# Reading a nanobody interface with the phosphocarrier protein HPr

A binder at this site has to cover exposed hydrocarbon without stranding the polar groups beside it. On the target, the phosphocarrier protein HPr from Bacillota, a leucine-rich helix lies next to strands bearing a phenylalanine, asparagines and charged side chains. Burying nonpolar surface is generally favorable, but a polar group that loses its water needs a new partner.

Target sequence: MKSKIVEVKNATGLHARPASGFAKLATAQKCEVFLEKDGNKINAKSILGILTLAIGQGSKVTIITDGVNEEASLKELVDFVGQLED

Starting nanobody: EVQLVESGGGLVKPGGSLRLSCAASGFTISDYINAWFRQAPGKEREFVSAINTNGSTNYADSVKGRFTISRDNAKNSLYLQMNSLRAEDTAVYYCAALRSRYDPSGRVVEDEYWGQGTLVTVSS

This is the structural model for those sequences.
């Protein structure tokens, strides 16, 4: 299991289209993927789960990967969040 | 059988208030993240508010300060108090219960339950 805290910097955060994009990327990973914010951990392969965290601009969230290729998957997911623009 | 049943929707003028209720049966609502979502005609379903198993709450920016989510564990029910309603709040409101858990083989399983919705119309 690997994890990293990231700050969400885009104006929309992980709502609507960015949340769908993150969930699609998470679903493509061979490992399990979770997001955690303020002690609330959800399965990041679920768009609905992501939305319940209400991740807005400036939020610090933990990305967690557990399983096959977890290190590479973590990097890919962290990069996705860091590259969000809107 | 697992069931979520929303109630309390209706027609209200801008500036008015409504209280939505969601009664859960077949499971303990406080073991789940409980959430309200809404869907306006021609739009995708969007997040409104959530209350976690530990009682912490989250709100979409568009409803902060106007809506309050709460949970009554004794009645196994979720509520949404909606104040200062606006035309853009018009939608079907859905109650949801969400949980991620590990099965015995170590795989993640999603439990995801939805109600059938209750209509809120905010109109002059």
């Amino acid at each position: 299991m690997k994890s990293k805290i990231v700050e969400v910097k885009n104006a929309t955060g992980l709502h609507a289209r960015p949340a769908s994009g993150f969930a699609k990327l998470a679903t493509a990973q061979k490992c399990e993927v979770f997001l955690e914010k303020d002690g609330n951990k959800i399965n990041a392969k679920s768009i609905l789960g992501i939305l319940t965290l209400a991740i807005g601009q400036g939020s610090k969230v933990t990305i967690i990967t557990d399983g096959v290729n977890e290190e590479a998957s973590l990097k890919e997911l962290v990069d996705f969040v860091g590259q969000l623009e809107d | 059988e697992v069931q979520l049943v929303e109630s309390g929707g209706g027609l209200v003028k801008p500036g008015g208030s409504l209280r939505l209720s969601c009664a859960a049966s077949g499971f303990t609502i406080s073991d789940y993240i409980n959430a309200w979502f809404r869907q306006a005609p021609g739009k995708e379903r969007e997040f409104v508010s959530a209350i976690n198993t530990n009682g912490s709450t989250n709100y979409a920016d568009s409803v902060k300060g106007r809506f309050t989510i709460s949970r009554d564990n004794a009645k196994n029910s979720l509520y949404l108090q909606m104040n200062s309603l606006r035309a853009e709040d018009t939608a079907v409101y859905y109650c949801a219960a969400l949980r991620s858990r590990y099965d015995p083989s170590g795989r993640v399983v999603e439990d995801e339950y939805w109600g059938q919705g209750t209509l809120v119309t905010v109109s002059s």

Residues are numbered sequentially along each chain, not by an antibody scheme. All structures here are predicted, and the outcomes are computed from them rather than measured.

At the start, the binder's F37, F47, L98 and W114 help cover the target helix around L48, L51 and T52. CDR2 reaches the target's N40, and CDR3 its E32 and N43. Each trial makes one or two substitutions in the template, meaning the best design so far, and is compared with it.

## CDR3 beside the strands

Q: What does S100V/E112Y, a pair of substitutions in CDR3, do?

A: The variant ranks lower. In the template, S100 grazes the target's N43 and E112 rests against its L48. The variant cannot be placed reliably on HPr, so contacts do not explain the loss, and neither substitution can be singled out.

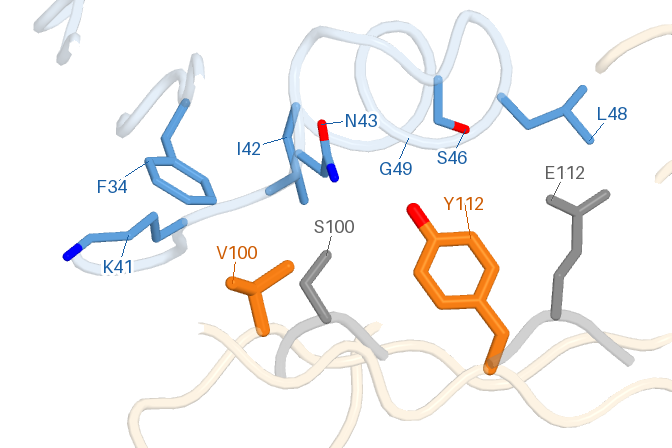
S100V/E112Y near target N43 and L48, with old side chains in gray, new ones in orange and target residues in blue. Dashes in these pictures mark polar contacts in a single prediction; the text follows the consensus of the predictions, so the two can differ.

Q: How does E110L, in the same loop, fare?

A: Predicted affinity falls. E110 lies against the target's N43 and hydrogen-bonds to it. A leucine side chain cannot make that bond, which is a plausible cause, although there is no dependable model of the new complex.

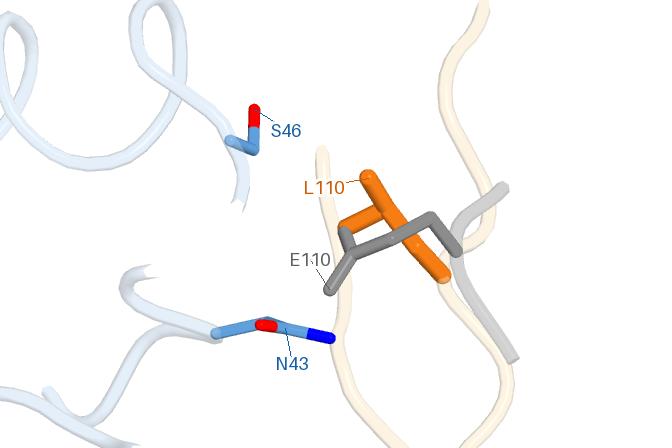
E110L beside target N43 and S46.

## The surface facing the helix

Q: What follows from A35L in CDR1?

A: It ranks far lower. A35 only just reaches the target's T52, and the variant's binding position is uncertain. Light contact need not mean spare room: leucine may crowd the helix or the nanobody's own side chains.

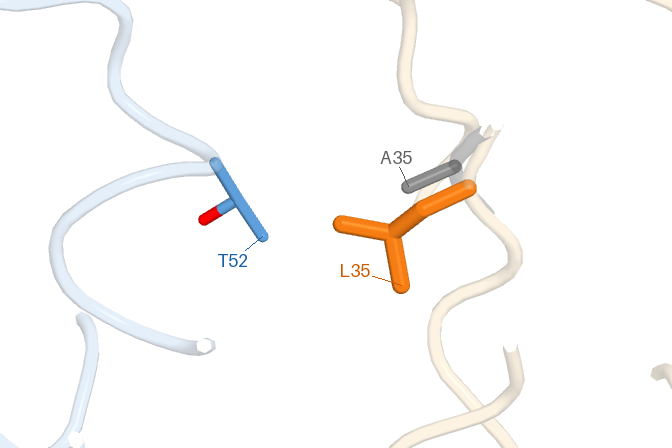
A35L with target T52.

Q: And A50H, in CDR2?

A: Predicted affinity falls steeply. The methyl group of A50 sits against the target's T52. No clear arrangement emerges with histidine, but a reasonable inference is that a ring is too large for this space.

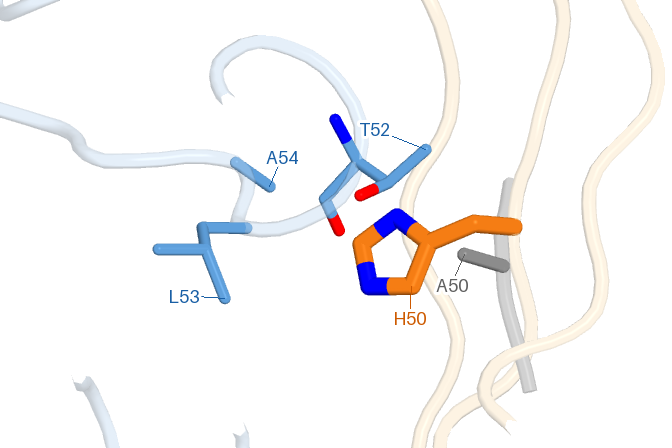
A50H near target T52, L53 and A54.

## CDR2 and CDR3 across the site

Q: Does S100T in CDR3 change the ranking?

A: It stays about level, and the template keeps serine. Threonine's extra methyl group turns a glancing contact with the target's N43 into a fuller one, apparently too small an addition to matter.

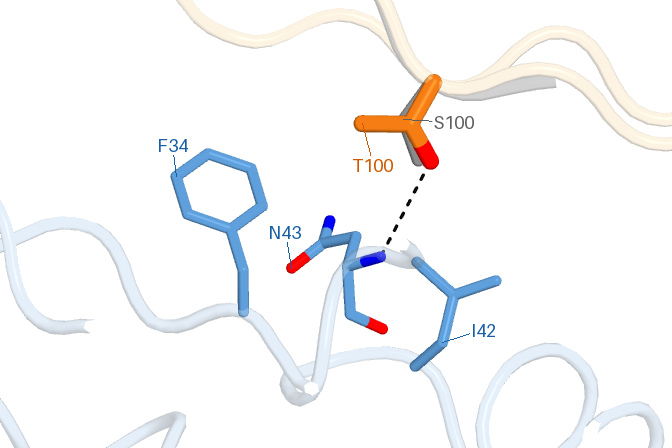
S100T facing target F34, I42 and N43.

Q: What happens with N58Y/V108Y, a tyrosine in each of these loops?

A: The pair ranks much lower. In the template, N58 hydrogen-bonds to the backbone of the target's T52 and touches L53, while V108 meets the target's E32. Bulky rings could disrupt either spot, but the variant's placement is too uncertain to say which.

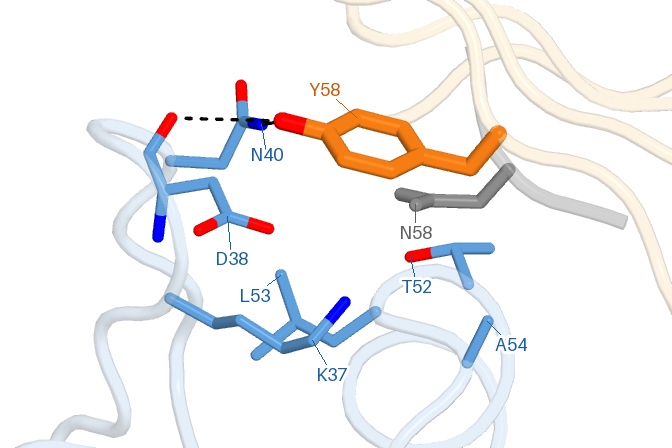
N58Y among target K37, N40, T52 and L53.

Q: Where does A50Y/E112D, also spanning both loops, rank?

A: Lower, so the starting design remains the template. The original residues both touch the target helix, A50 at T52 and E112 at L48, and the variant has no trustworthy modelled fit. Crowding at position 50 would agree with A50H, though the shorter acid may also matter.

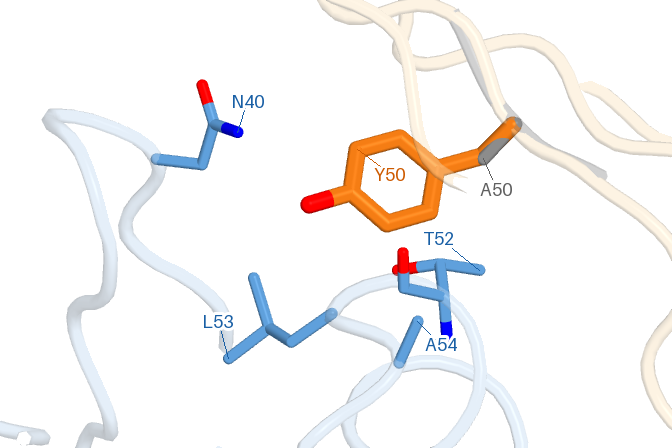
A50Y laid onto the earlier design's pose, near target N40, T52, L53 and A54.

Q: What is the effect of S100M in CDR3?

A: Predicted affinity rises sharply, and this variant becomes the template. Where serine only brushes the target's N43, methionine lies across F34, K41, I42 and N43. Its long, flexible, nonpolar chain probably covers strand surface that serine and threonine cannot reach. Elsewhere, the backbone of binder V108 gains a hydrogen bond to target E32, and binder N54 replaces N52 in bonding to target N40.

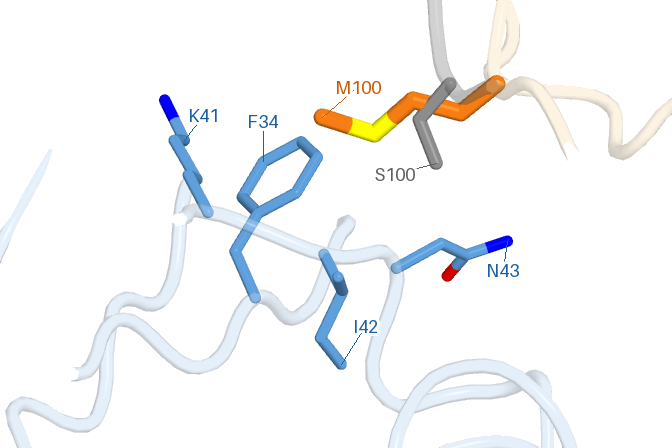
S100M with target F34, K41, I42 and N43.

Q: How does A35S/N58S, in CDR1 and CDR2, compare?

A: It ranks lower and is set aside. Like alanine, S35 hardly reaches the target's T52. S58 keeps the hydrogen bond to the T52 backbone but lacks the contact N58 now makes with target A54. Binder N52 regains its bond to target N40, while M100 loses target K41 and V108 loses its backbone bond to target E32. The cost may be spread over these small shifts.

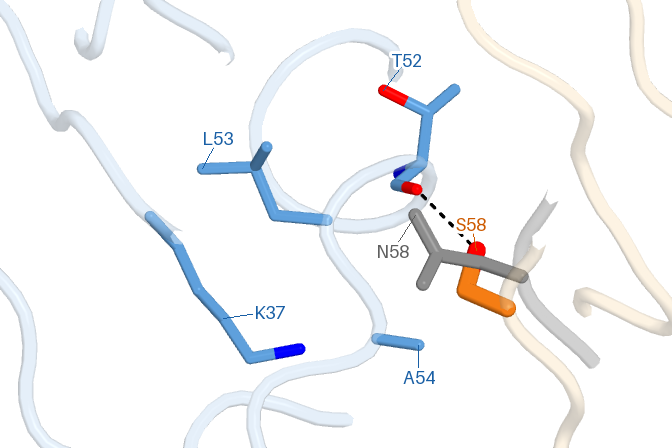
N58S near target T52, L53 and A54.

Q: What comes of N34M/E110D, in CDR1 and CDR3?

A: The variant ranks higher, and both substitutions enter the template. Binder position 34 has no consistent contact with HPr before or after. E110 by now merely leans on the target's S46, whereas D110 hydrogen-bonds to S46 and touches N43. The shorter acid seems better placed among these polar groups, but an indirect contribution from M34 cannot be excluded.

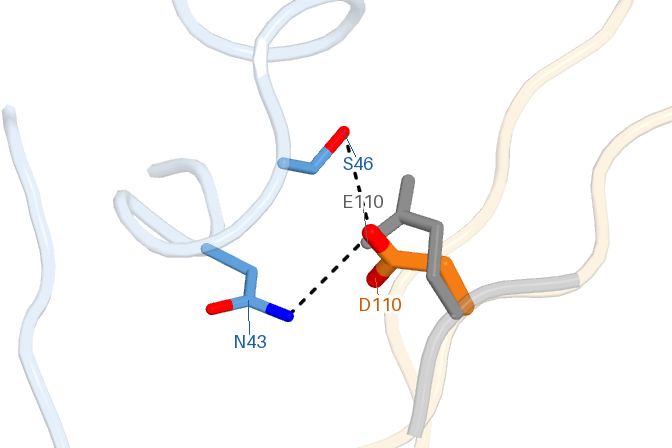
E110D beside target N43 and S46.

Q: What does N58L do in CDR2?

A: Predicted affinity falls a long way. Leucine touches the target's L53 but gives up asparagine's hydrogen bond to the T52 backbone and its contact with A54. Binder A50 also parts from target T52, and N54 and S56 lose their bonds to target N40. Since leucine and asparagine are similar in size, the amide's bond may be what helps seat the loop.

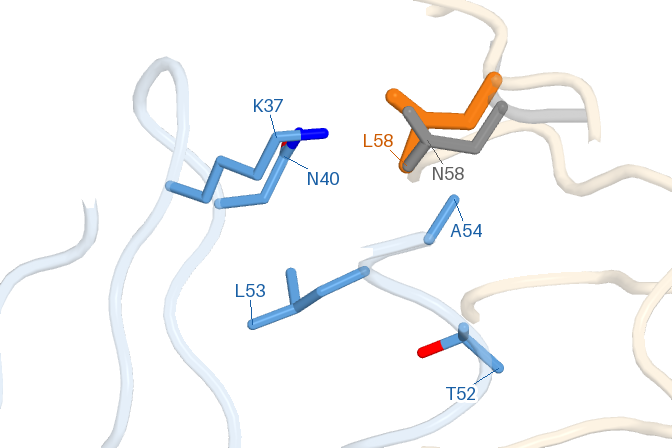
N58L with target N40, T52, L53 and A54.

Q: How does the template respond to N54L/M100D, in CDR2 and CDR3?

A: This variant ranks far lower and has no reliable predicted orientation. Leucine cannot reproduce N54's hydrogen bond to the target's N40, and aspartate puts a charge where M100 covers the target's F34 and N43. Removing water from a carboxylate beside an aromatic ring is usually costly, but either substitution could be responsible.

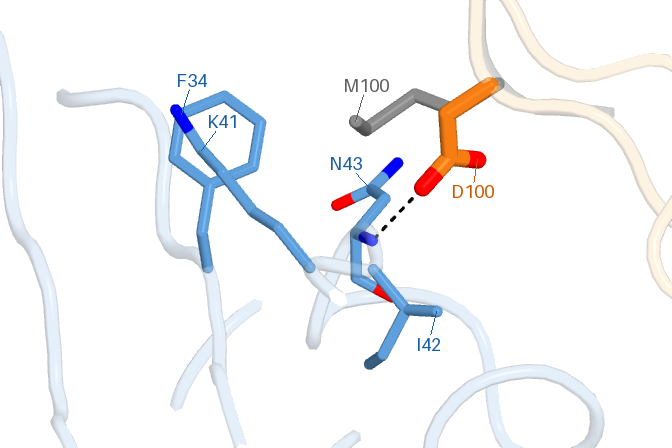
M100D facing target F34, K41, I42 and N43.

Q: Where does N52S, in CDR2, leave predicted affinity?

A: Essentially unchanged, so the template keeps N52. Both residues touch the target's N40, and serine also hydrogen-bonds to it, while binder N58 gains a bond to the backbone of target L53. Added hydrogen bonds may bring little when they simply replace bonds to water.

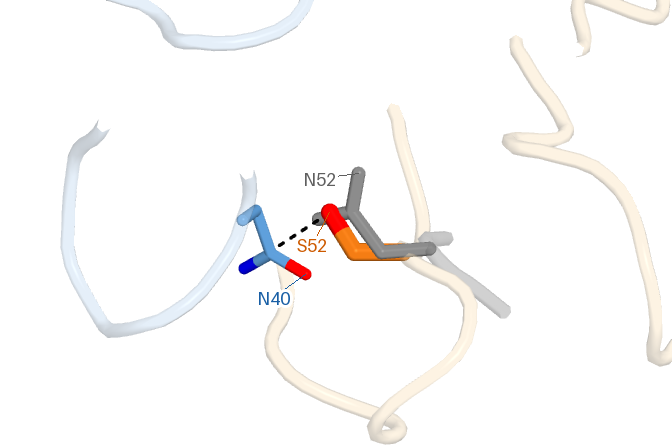
N52S next to target N40.

## CDR3 over the strand face

Q: What is the result of V108R?

A: It ranks much lower. V108 fits against the target's E32, F34 and N43, and its backbone hydrogen-bonds to E32. Arginine forms a salt bridge with E32 and a hydrogen bond to N43, but loses the backbone bond and the F34 contact, and brings its positive charge near the target's K45. Binder D110 also loses its bond to target S46. These costs appear to outweigh the new ion pair.

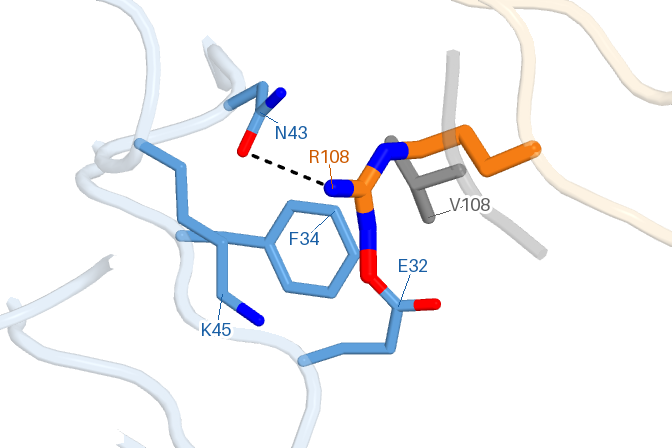
V108R among target E32, F34, N43 and K45.

Q: And D31S/V108P, in CDR1 and CDR3?

A: Predicted affinity falls. Neither residue at binder position 31 keeps in touch with HPr. Proline still meets the target's E32 and F34, but it has no backbone NH to donate, and the bond to E32 disappears. Both it and D110 lose contact with target N43. This points toward proline as the cause without isolating it.

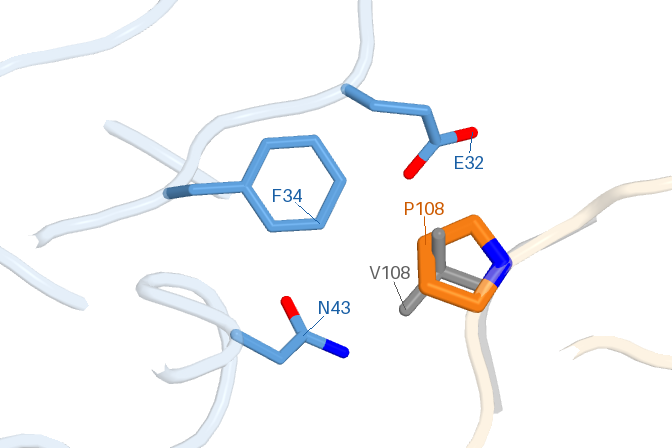
V108P with target E32, F34 and N43.

Q: How does M100I, exchanging one nonpolar side chain for another, rank?

A: Lower than the template. Isoleucine touches the target's F34, K41 and I42 but lacks methionine's contact with N43. Farther away, binder F37 loses target L51, F47 loses target A54, and D110 loses its bond to target S46. Branching close to the backbone may shift how the nanobody sits, suggesting that shape matters along with hydrophobicity.

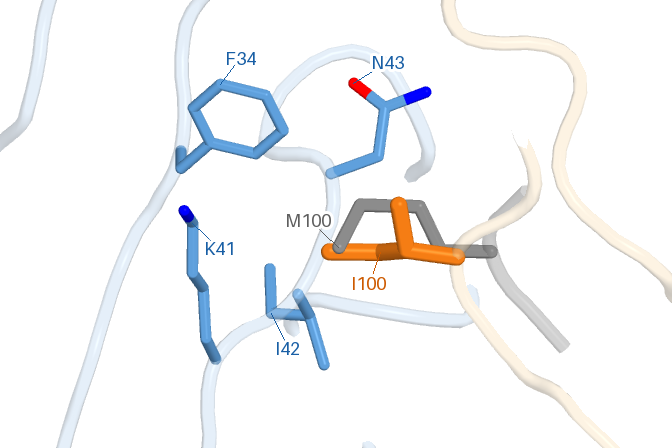
M100I facing target F34, K41, I42 and N43.

## CDR2 between strand and helix

Q: What does N52F bring?

A: Predicted affinity rises, and F52 joins the template. Asparagine touches only the target's N40, while phenylalanine spans N40, T52 and L53. Binder N58 gains a hydrogen bond to the L53 backbone, though F47 loses target A54. Because N52S produces that same bond without a gain, the ring's wider coverage is the likelier explanation.

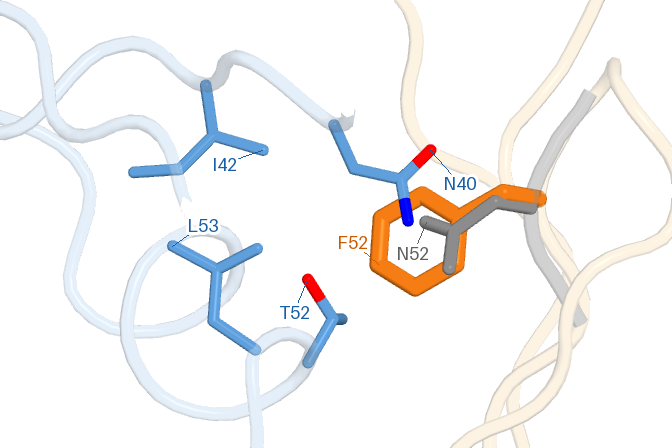
N52F with target N40, I42, T52 and L53.

## CDR3 at the strands and adjoining loop

Q: How does V108P/D110N fare?

A: The pair ranks lower. Proline retains the target's E32 and F34 as neighbors but loses N43 and the backbone bond to E32. D110 hydrogen-bonds to target N43 and S46 in this template, whereas neutral N110 only skims them. A new bond from binder E112 to S46 apparently fails to make up the difference.

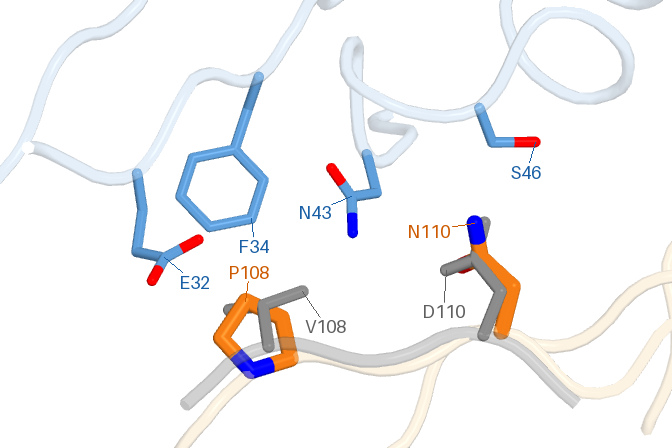
V108P/D110N near target E32, F34, N43 and S46.

Q: What happens with M100S/V108P?

A: Predicted affinity falls sharply, and the template is retained. Serine gives up methionine's contact with the target's F34 and scarcely reaches N43. Proline again loses N43 and the bond to E32, and binder D110 comes away from N43 too. The preceding trial shares both template and proline, so the larger fall suggests that M100S costs more than D110N in this setting.

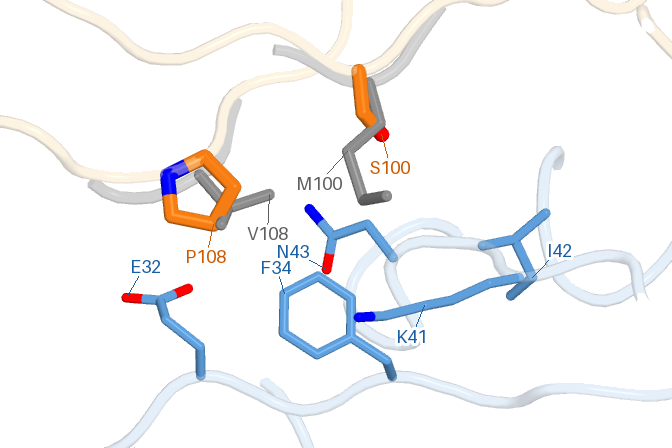
M100S/V108P with target E32, F34, K41, I42 and N43.

## The whole interface

The best design overall carries N34M/N52F/S100M/E110D. It ranks far higher than the start, and its interface is predicted with confidence.

Final sequence: EVQLVESGGGLVKPGGSLRLSCAASGFTISDYIMAWFRQAPGKEREFVSAIFTNGSTNYADSVKGRFTISRDNAKNSLYLQMNSLRAEDTAVYYCAALRMRYDPSGRVVDDEYWGQGTLVTVSS

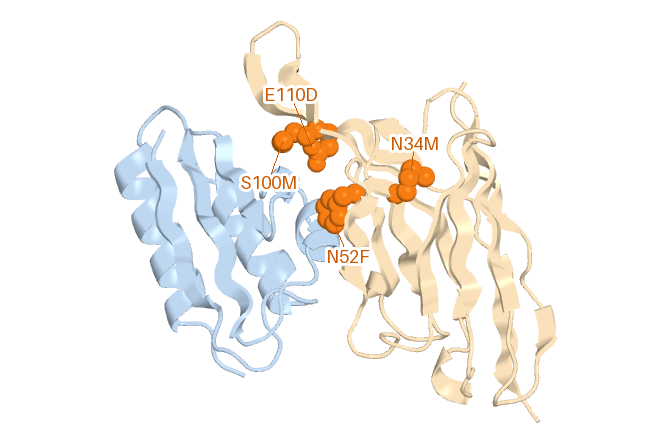
The final complex, with HPr in pale blue, the nanobody in pale orange and side chains that differ from the start as orange spheres.

Over the target helix, the predictions favor a close, largely nonpolar cover. The binder's F37, L98, E112 and W114 surround target L48, while I33, F37, F47 and A50 cover target L51 and T52. Alanine is preferred at binder positions 35 and 50, where every variant with a larger residue ranks lower.

In CDR2, they favor an aromatic ring at 52 that links strand to helix, and an asparagine at 58 that bonds to the backbone of target T52 and L53. The binder's polar N54 and S56 supply partners for target N40.

In CDR3, they favor a long, unbranched, nonpolar methionine at 100 over target F34 and N43, the substitution with the largest predicted gain. Beside it belong a compact valine at 108, its backbone free to bond to target E32, and probably a short acid at 110 for target N43 and S46, although D110 is only introduced together with M34.

The predictions argue against short or branched residues at 100, arginine and probably proline at 108, and leucine in place of the hydrogen-bonding side chains at 58 and 110. On this surface, an extra hydrogen bond or salt bridge has to be weighed against the contacts it displaces.